Tuning a nanobody against a Planctomycetaceae chromo domain protein

The starting design is a 120-residue nanobody that sits with its binding loops against the strands and neighboring loops of its target, a chromo domain-containing protein from Planctomycetaceae. Every structure and change in binding described here comes from a computational model, and none has been measured.

Target sequence: MENELAMPAKRKKLASGAKVRLKAGSTIPEVPPVNADQWTGVVIEAKGRGDALQYIVEWDEETEQRMPADFIKACEETGLFYKMACLPHQDVEACE

Starting nanobody: EVQLVESGGGLVQPGGSLRLSCAASGFTSSAPYMAWFRQAPGKEREFVAESSRTGRTNYGASVVGRFTMSRDDSKNTVYLQMNSLRAEDTAVYYCAAITAGWTPTSNYYWGQGTLVTVSS

Here is the predicted structure of the unmutated complex.
């Protein structure tokens, strides 16, 4: 599963402004399951270190337009801001 | 600690203009997703404007074309320029700072509000 061969196995920390996509099979924490495959956005900031590294991602407008209405409703009912998410670094990858 | 302090509210005649300011402090990173909301007496809080970290802005349907939100990152301040004011714009205006869903109850940080009264 790990694609990196070099030791130490290093996950590159993404910079603010990096374009990212959610990896297949990942979910949005804290809300009912939604198919978020290929949701895309921009890294806003990072929090934590090592295995605890998380990114705040702001979804792009195209992704917002594809969000299911029941996901948006669930976010609003729980006080979550659906236009951003805090994601484990393992769940996102750089894209163009 | 995070603080948001609104200013610039007051009494203005219909057709007039006001500029609201929101000074933000206590964030450890760049300014977050910022928004303005308002609440008129007896009504639910209403979305007015937002400005994202990526430069996107959106406005509520009732204010689009009349209100403009802007940011001055050197002063950690956001502004709401309100033109062509109407009586129905009378409300307490709140600045909000929004972080990602670290927890549902702490996604928003709110200022205390500034009163705008549009009256003859």
């Amino acid at each position: 599963m790990e694609n990196e061969l070099a030791m130490p196995a290093k996950r590159k920390k993404l910079a603010s402004g990096a374009k990212v996509r959610l990896k297949a099979g990942s979910t949005i924490p804290e809300v009912p399951p939604v198919n978020a495959d290929q949701w895309t956005g921009v890294v806003i900031e990072a929090k934590g270190r090592g295995d605890a590294l998380q990114y705040i991602v702001e979804w792009d407008e195209e992704t917002e337009q594809r969000m299911p209405a029941d996901f948006i409703k669930a976010c609003e009912e729980t006080g979550l801001f659906y236009k951003m998410a805090c994601l484990p670094h393992q769940d996102v990858e750089a894209c163009e | 600690e995070v603080q948001l302090v609104e200013s610039g509210g007051g009494l203005v005649q219909p057709g007039g203009s006001l500029r609201l300011s929101c000074a933000a402090s206590g964030f450890t990173s760049s300014a977050p997703y910022m928004a303005w909301f308002r609440q008129a007496p007896g009504k639910e809080r209403e979305f007015v404007a937002e400005s994202s970290r990526t430069g996107r802005t959106n406005y509520g349907a009732s204010v689009v074309g009349r209100f403009t939100m802007s940011r001055d990152d050197s002063k950690n301040t956001v502004y709401l320029q309100m033109n062509s004011l109407r009586a129905e714009d009378t409300a307490v205006y709140y600045c909000a700072a929004i972080t990602a869903g670290w927890t549902p109850t702490s996604n928003y940080y709110w200022g205390q509000g500034t009163l705008v009264t549009v009256s003859s």

Residues are numbered sequentially along each chain, without an antibody numbering scheme. The nanobody's CDR2 faces an acidic stretch of the target that includes E45, E58 and E64, while its Y33 and CDR3 lie near the target's hydrophobic I56, F81 and M84. Each round mutates the nanobody and is judged against the working design, the best so far.

Q: What do Y33A and T99V do? Y33 rests against the target's E58, F81, K83 and M84, while T99 only grazes M84.

A: Computed binding goes down sharply, and the model finds no reliable way to dock the variant. Losing a broad aromatic surface is the likelier cause, though the mutations are not separated.

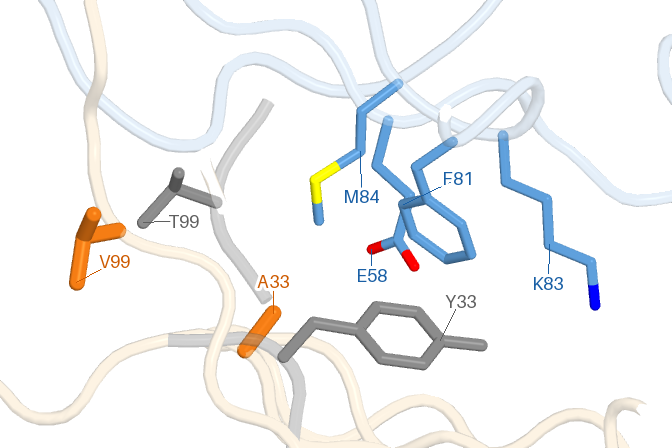
Y33A and T99V near target E58, F81, K83 and M84, with old side chains in gray, new ones in orange and target residues in blue. Each close-up shows one of several predicted models, with close polar atoms joined by dashes; the text follows the consensus of the predictions, so the two can differ.

Q: How about S29K, I98F and A100W? S29 hydrogen bonds to the target's E45, I98 leans on its F81, and A100 touches its I56.

A: The predicted effect is negative, with no dependable bound structure. Two large rings may be more than this hydrophobic patch can accommodate.

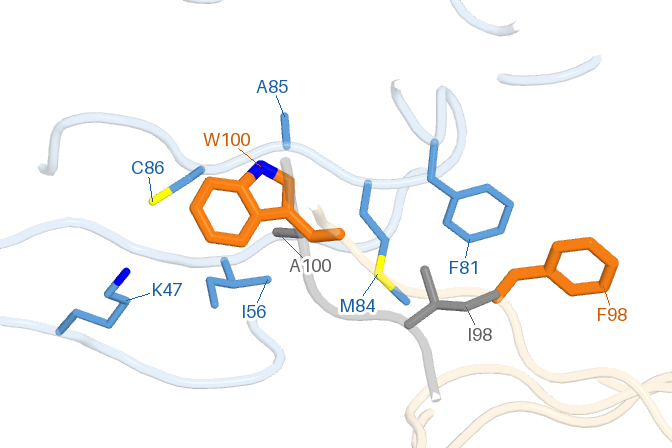
A100W and I98F near target I56, F81, M84 and C86.

Q: What happens with Y33V and T99I, replacing the ring on the target's F81, K83 and M84 and the threonine at the edge of M84?

A: This is a much poorer predicted binder, and its placement is uncertain. Valine, like alanine, probably cannot cover the surface that tyrosine does.

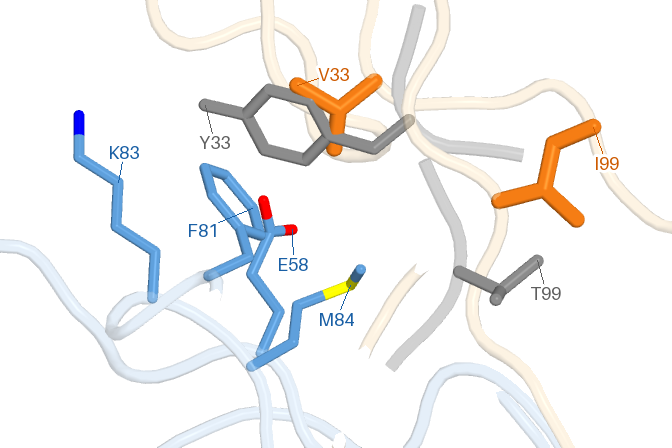
Y33V and T99I near target E58, F81, K83 and M84.

Q: What about T99R and G101D? T99 skims the target's M84, and G101 has no consistent partner.

A: The pair is expected to hurt. Without a trustworthy complex, there are no contacts to show which new charge is responsible.

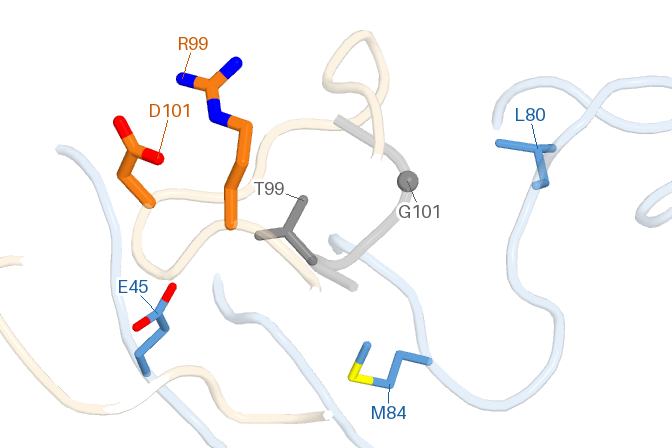
G101D and T99R laid onto the earlier design's pose, near target E45, L80 and M84.

Q: How do A100G, G101L and Y108E fare? A100 meets the target's I56, G101 has no settled contact, and Y108 brushes the target's G79 and F81.

A: Computed binding falls steeply, and no clear docking emerges. Removing a methyl group and a ring near hydrophobic surface could contribute, as could reshaping the loop.

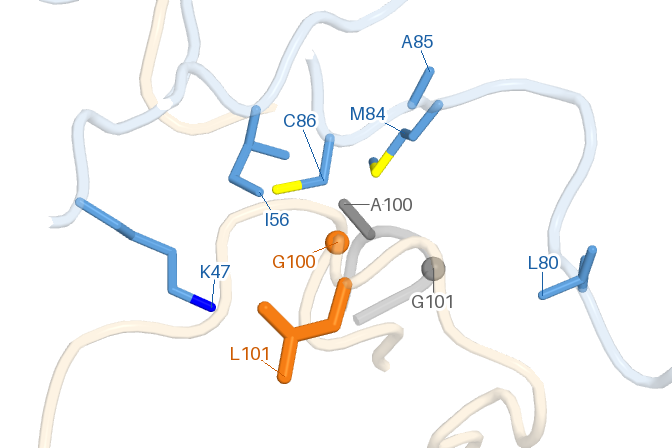
G101L and A100G near target I56, L80, M84 and C86.

Q: What follows from R56N and P104N? R56 forms a salt bridge with the target's E64, lies along E61 and hydrogen bonds to the W59 backbone. P104 only skirts the target's E30 and L80.

A: The predicted effect is strongly negative, and the model cannot place the nanobody with confidence. Asparagine lacks arginine's reach and charge, a plausible cost beside so many glutamates.

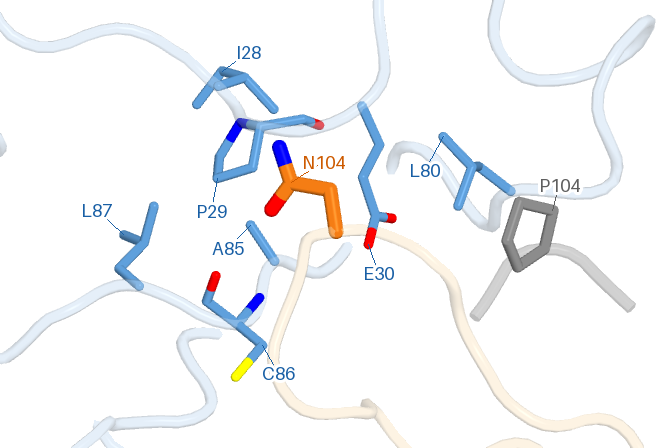
P104N laid onto the earlier design's pose, near target P29, E30, L80 and C86.

Q: What do R53N and T103G bring? R53 pairs with the target's E45, lies against I44 and hydrogen bonds to its backbone, and uses its own backbone to bond to E58. T103 hardly reaches the target's L80.

A: Computed binding goes up, and this becomes the working design. The nanobody shifts on the target. N53 gives up the salt bridge and the bond to I44 but keeps the I44 packing and the E58 bond. G103 makes a backbone hydrogen bond with the target's C86, and the nanobody's W102 gains the target's P29, E30 and Q54. Glycine's flexibility may let CDR3 settle closer, though either mutation could drive the gain.

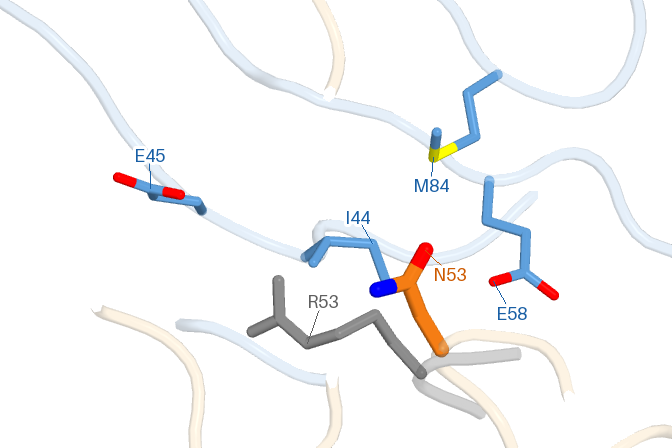
R53N near target I44, E45 and E58.

Q: What about N53S and S106Y? N53 touches the target's I44 and E58, and S106 now rests on its F81.

A: The variant is a poorer predicted binder. S53 keeps the same partners and Y106 spreads across the target's G79, L80 and F81, so the contacts do not explain the decline.

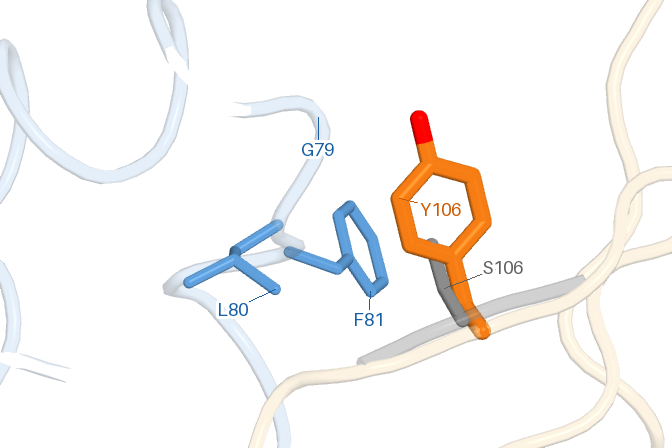
S106Y near target G79, L80 and F81.

Q: What comes of G101D, P104T and S106G? G101 is barely within reach of the target's C86. P104 lies on the target's I28, E30 and L80 and shares a backbone hydrogen bond with F81, which S106 also touches.

A: Together they are expected to help, and all three join the working design. D101 forms a salt bridge with the target's K47, T104 touches E30 and bonds backbone to backbone with C86, and G106 does likewise with F81 and M84. The nanobody's R56 gains a salt bridge to the target's E61, although W102 leaves P29 and E30. A more pliable loop may pair better with the target's backbone. G101D also appeared in round 4, so its value may depend on its neighbors.

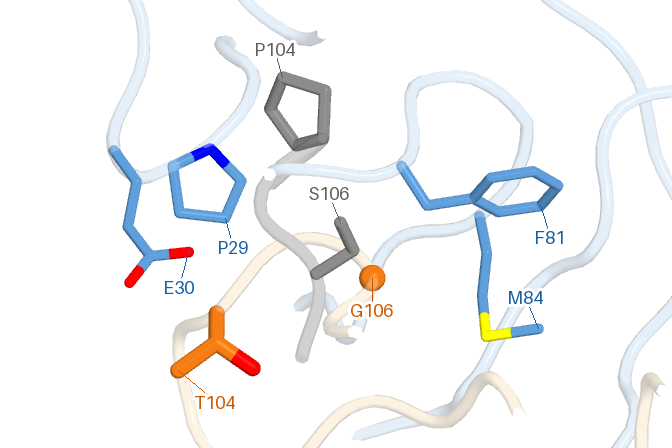
P104T and S106G near target P29, E30, F81 and M84, with the old binder laid onto the new pose.

Q: How do T54M and Y108M turn out? T54 sits on the target's V42 and hydrogen bonds to E58 through both side chain and backbone. Y108 covers the target's G79 and F81.

A: Computed binding drops a long way. M54 reaches the target's V42 and I44 but loses the E58 bonds, M108 keeps only F81, and the nanobody's R56 lets go of E61. Hydrophobic bulk seems a poor substitute for a hydroxyl beside a carboxylate.

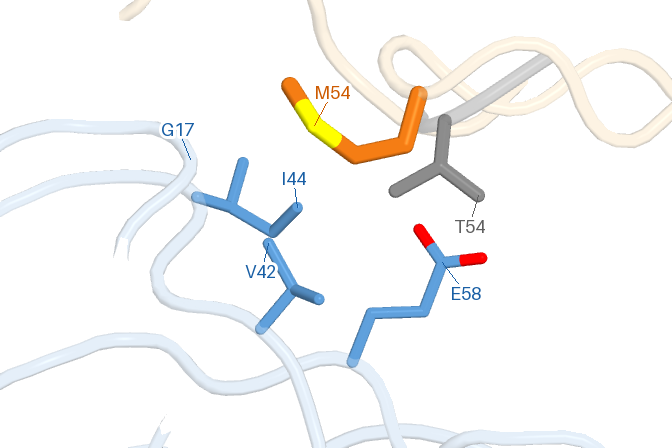
T54M near target V42, I44 and E58.

Q: What is the effect of N53L, T105I and G106L? N53 contacts the target's I44 and E58, T105 touches L80 and bonds through its backbone to E30, and G106 pairs with the backbone of F81 and M84.

A: They are expected to hurt badly. The new side chains find the target's I44, E30, M84 and A85, but all three positions lose their backbone hydrogen bonds. Larger side chains probably hold the chains too far apart.

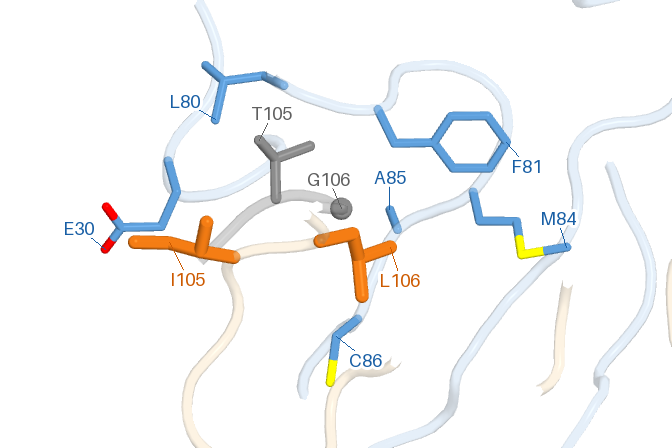
T105I and G106L near target E30, F81, M84 and A85, with the old binder laid onto the new pose.

Q: What about E50D and G103I? E50 forms a salt bridge with the target's K83, and the G103 backbone now bonds to the target's Q54.

A: The result is a far poorer predicted binder with no convincing bound arrangement. Aspartate may fall short of the lysine, and isoleucine may restrict the loop.

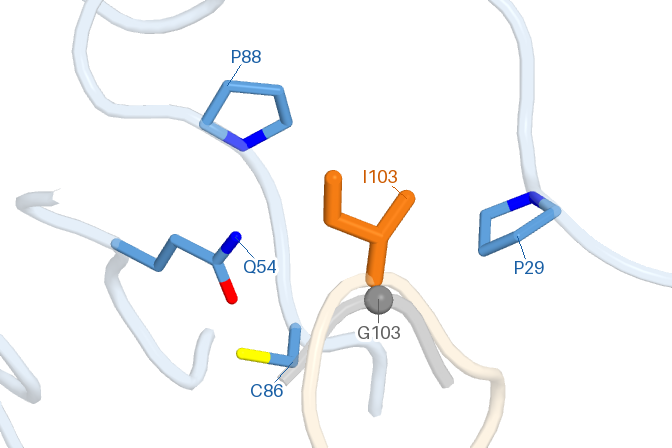
G103I near target P29, Q54, C86 and P88.

Q: How do T54D and A100V compare? T54 hydrogen bonds to the target's E58, and A100 nestles against its M84, A85 and C86.

A: Computed binding goes down. V100 adds the target's I56, but D54 puts a negative charge beside E58, and the nanobody's S52 loses its bond to that glutamate. Charge repulsion is the likely problem.

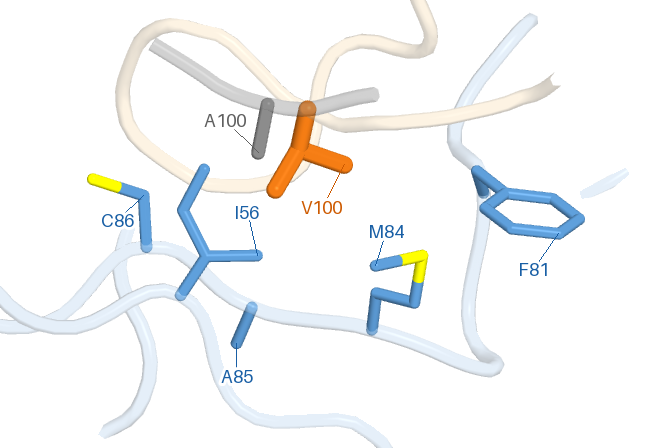
A100V near target I56, M84, A85 and C86.

Q: What happens with S52E, R56S and I98H? S52 hydrogen bonds to the target's E58, R56 bridges to its E58, E61 and E64, and I98 lies on its F81 and M84.

A: The predicted effect is heavily negative, leaving no credible docking. Adding an acid and removing a base probably both suit this acidic surface poorly, and histidine is a more polar partner for the hydrophobic patch.

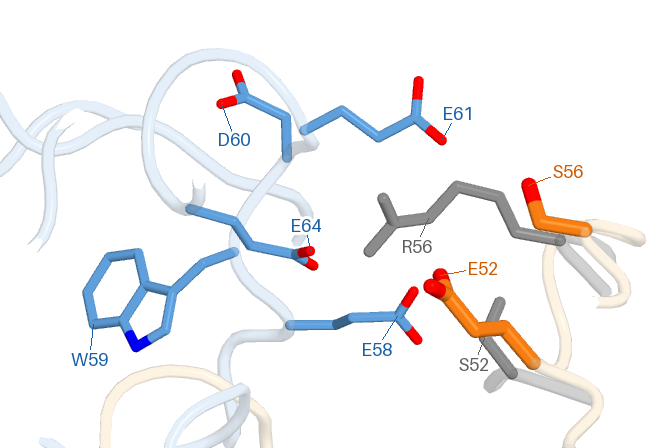
R56S and S52E laid onto the earlier design's pose, near target E58, E61 and E64.

Q: What do S52F and G103S do? The old residues hydrogen bond to the target's E58 and Q54, respectively.

A: Computed binding falls markedly. F52 presses on the target's E58, K83 and M84 without the hydrogen bond, S103 only grazes E30, and the nanobody's N53 loses I44 and E58. The ring may push CDR2 out of place, and serine may alter the CDR3 turn.

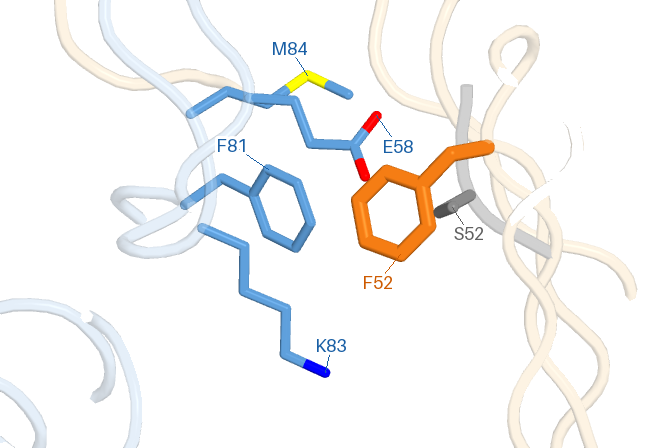
S52F near target E58, F81, K83 and M84.

Q: What about R56K and G103Y? R56 engages the target's E58, E61, E64 and W59 backbone, while G103 bonds to its Q54.

A: This is a much poorer predicted binder. K56 keeps a salt bridge only with E64. Y103 finds the target's P29, L87, P88 and C86 backbone, but the nanobody's N53 again loses its partners. Lysine probably cannot match arginine's spread of hydrogen bond donors, and the tyrosine may tilt the interface.

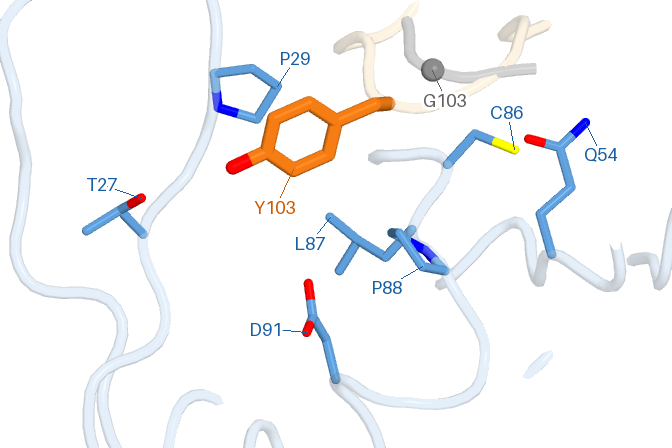
G103Y near target P29, C86, L87 and P88.

Q: How do T104G, G106A and Y108N fare? T104 touches the target's E30 and bonds to C86, G106 bonds to F81 and M84, and Y108 rests on G79 and F81.

A: They are expected to hurt considerably. The backbone bonds move, with G104 pairing with the target's F81 and A106 with G79, while N108 has no lasting contact. CDR3 appears to slip out of register.

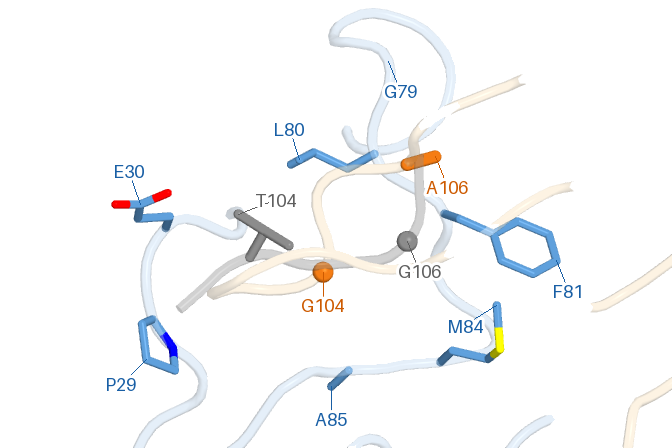
T104G and G106A near target E30, G79, F81 and M84.

Q: What comes of G106P and N107E? G106 pairs with the backbone of the target's F81 and M84, and N107 lightly brushes E30, L80 and F81.

A: The predicted effect is negative. P106 touches the target's M84 and A85 but loses the backbone bonds, and E107 finds no regular partner. Proline's rigid ring and missing amide hydrogen could explain this.

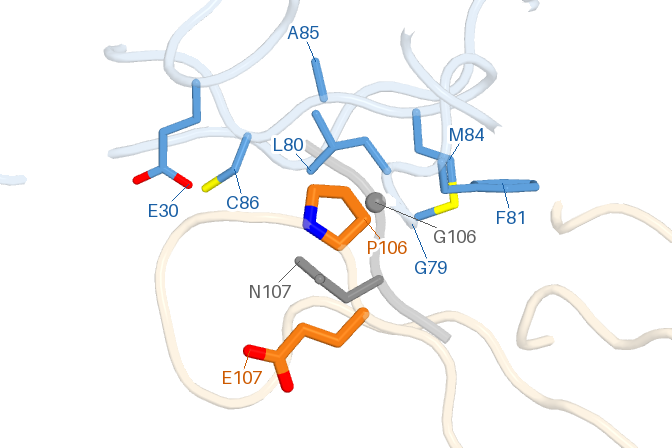
G106P and N107E near target E30, F81, M84 and A85.

Q: What do T99V and N107T do? Both old residues are peripheral, T99 near the target's I56 and M84, and N107 near its E30, L80 and F81.

A: Computed binding goes up, and both mutations are kept. V99 only skims M84, and T107 has no stable contact. Elsewhere, Y33 trades the target's E58 for K83, A100 trades C86 for I56, T105 gains A85, and R56 loses its salt bridge to E61. The benefit may come indirectly, through loop shape. It also points to Y33A as the likelier culprit in round 1.

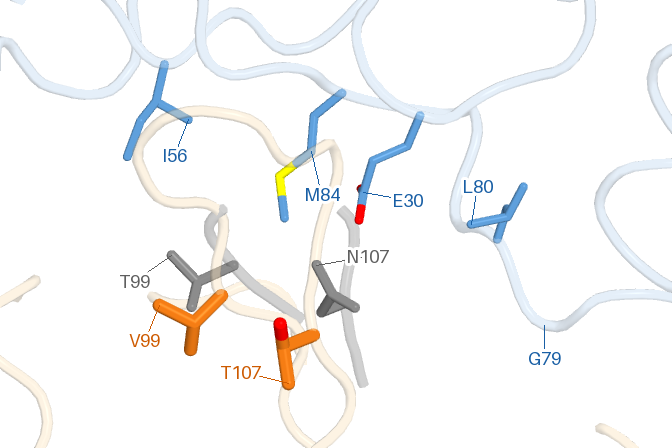
T99V and N107T near target E30, I56, L80 and M84.

This design is the best overall. It carries R53N, T99V, G101D, T103G, P104T, S106G and N107T, and is a far better predicted binder than the start, with a confidently modelled interface.

Final nanobody: EVQLVESGGGLVQPGGSLRLSCAASGFTSSAPYMAWFRQAPGKEREFVAESSNTGRTNYGASVVGRFTMSRDDSKNTVYLQMNSLRAEDTAVYYCAAIVADWGTTGTYYWGQGTLVTVSS

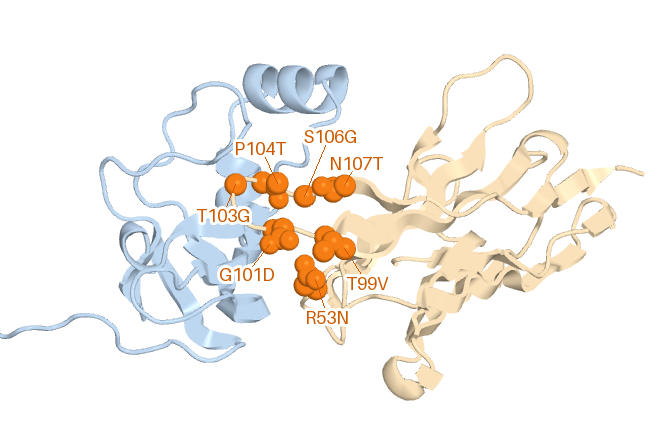
The final complex, with the target in pale blue, the nanobody in pale orange and side chains that differ from the start as orange spheres.

So what does this target want? At its acidic patch, the predictions favor small hydroxyl side chains at nanobody positions 52 and 54 to bond with the target's E58, asparagine at 53 beside I44, and arginine at 56 to span E58 and E64. The target's K83 and K47 are matched by the nanobody's E50 and D101. Its hydrophobic I56, F81 and M84 are covered by the nanobody's tyrosines at 33 and 108, isoleucine at 98 and alanine at 100.

In the rest of CDR3, the predictions favor W102 against the target's Q54, glycines at 103 and 106, and threonines at 104 and 105 that bond to the target's C86, E30 and F81. They disfavor shrinking Y33, replacing R56, placing acids or bulky groups beside the target's E58, and adding side chains to those glycines. Since the mutations always come in groups, these preferences are inferences from combinations.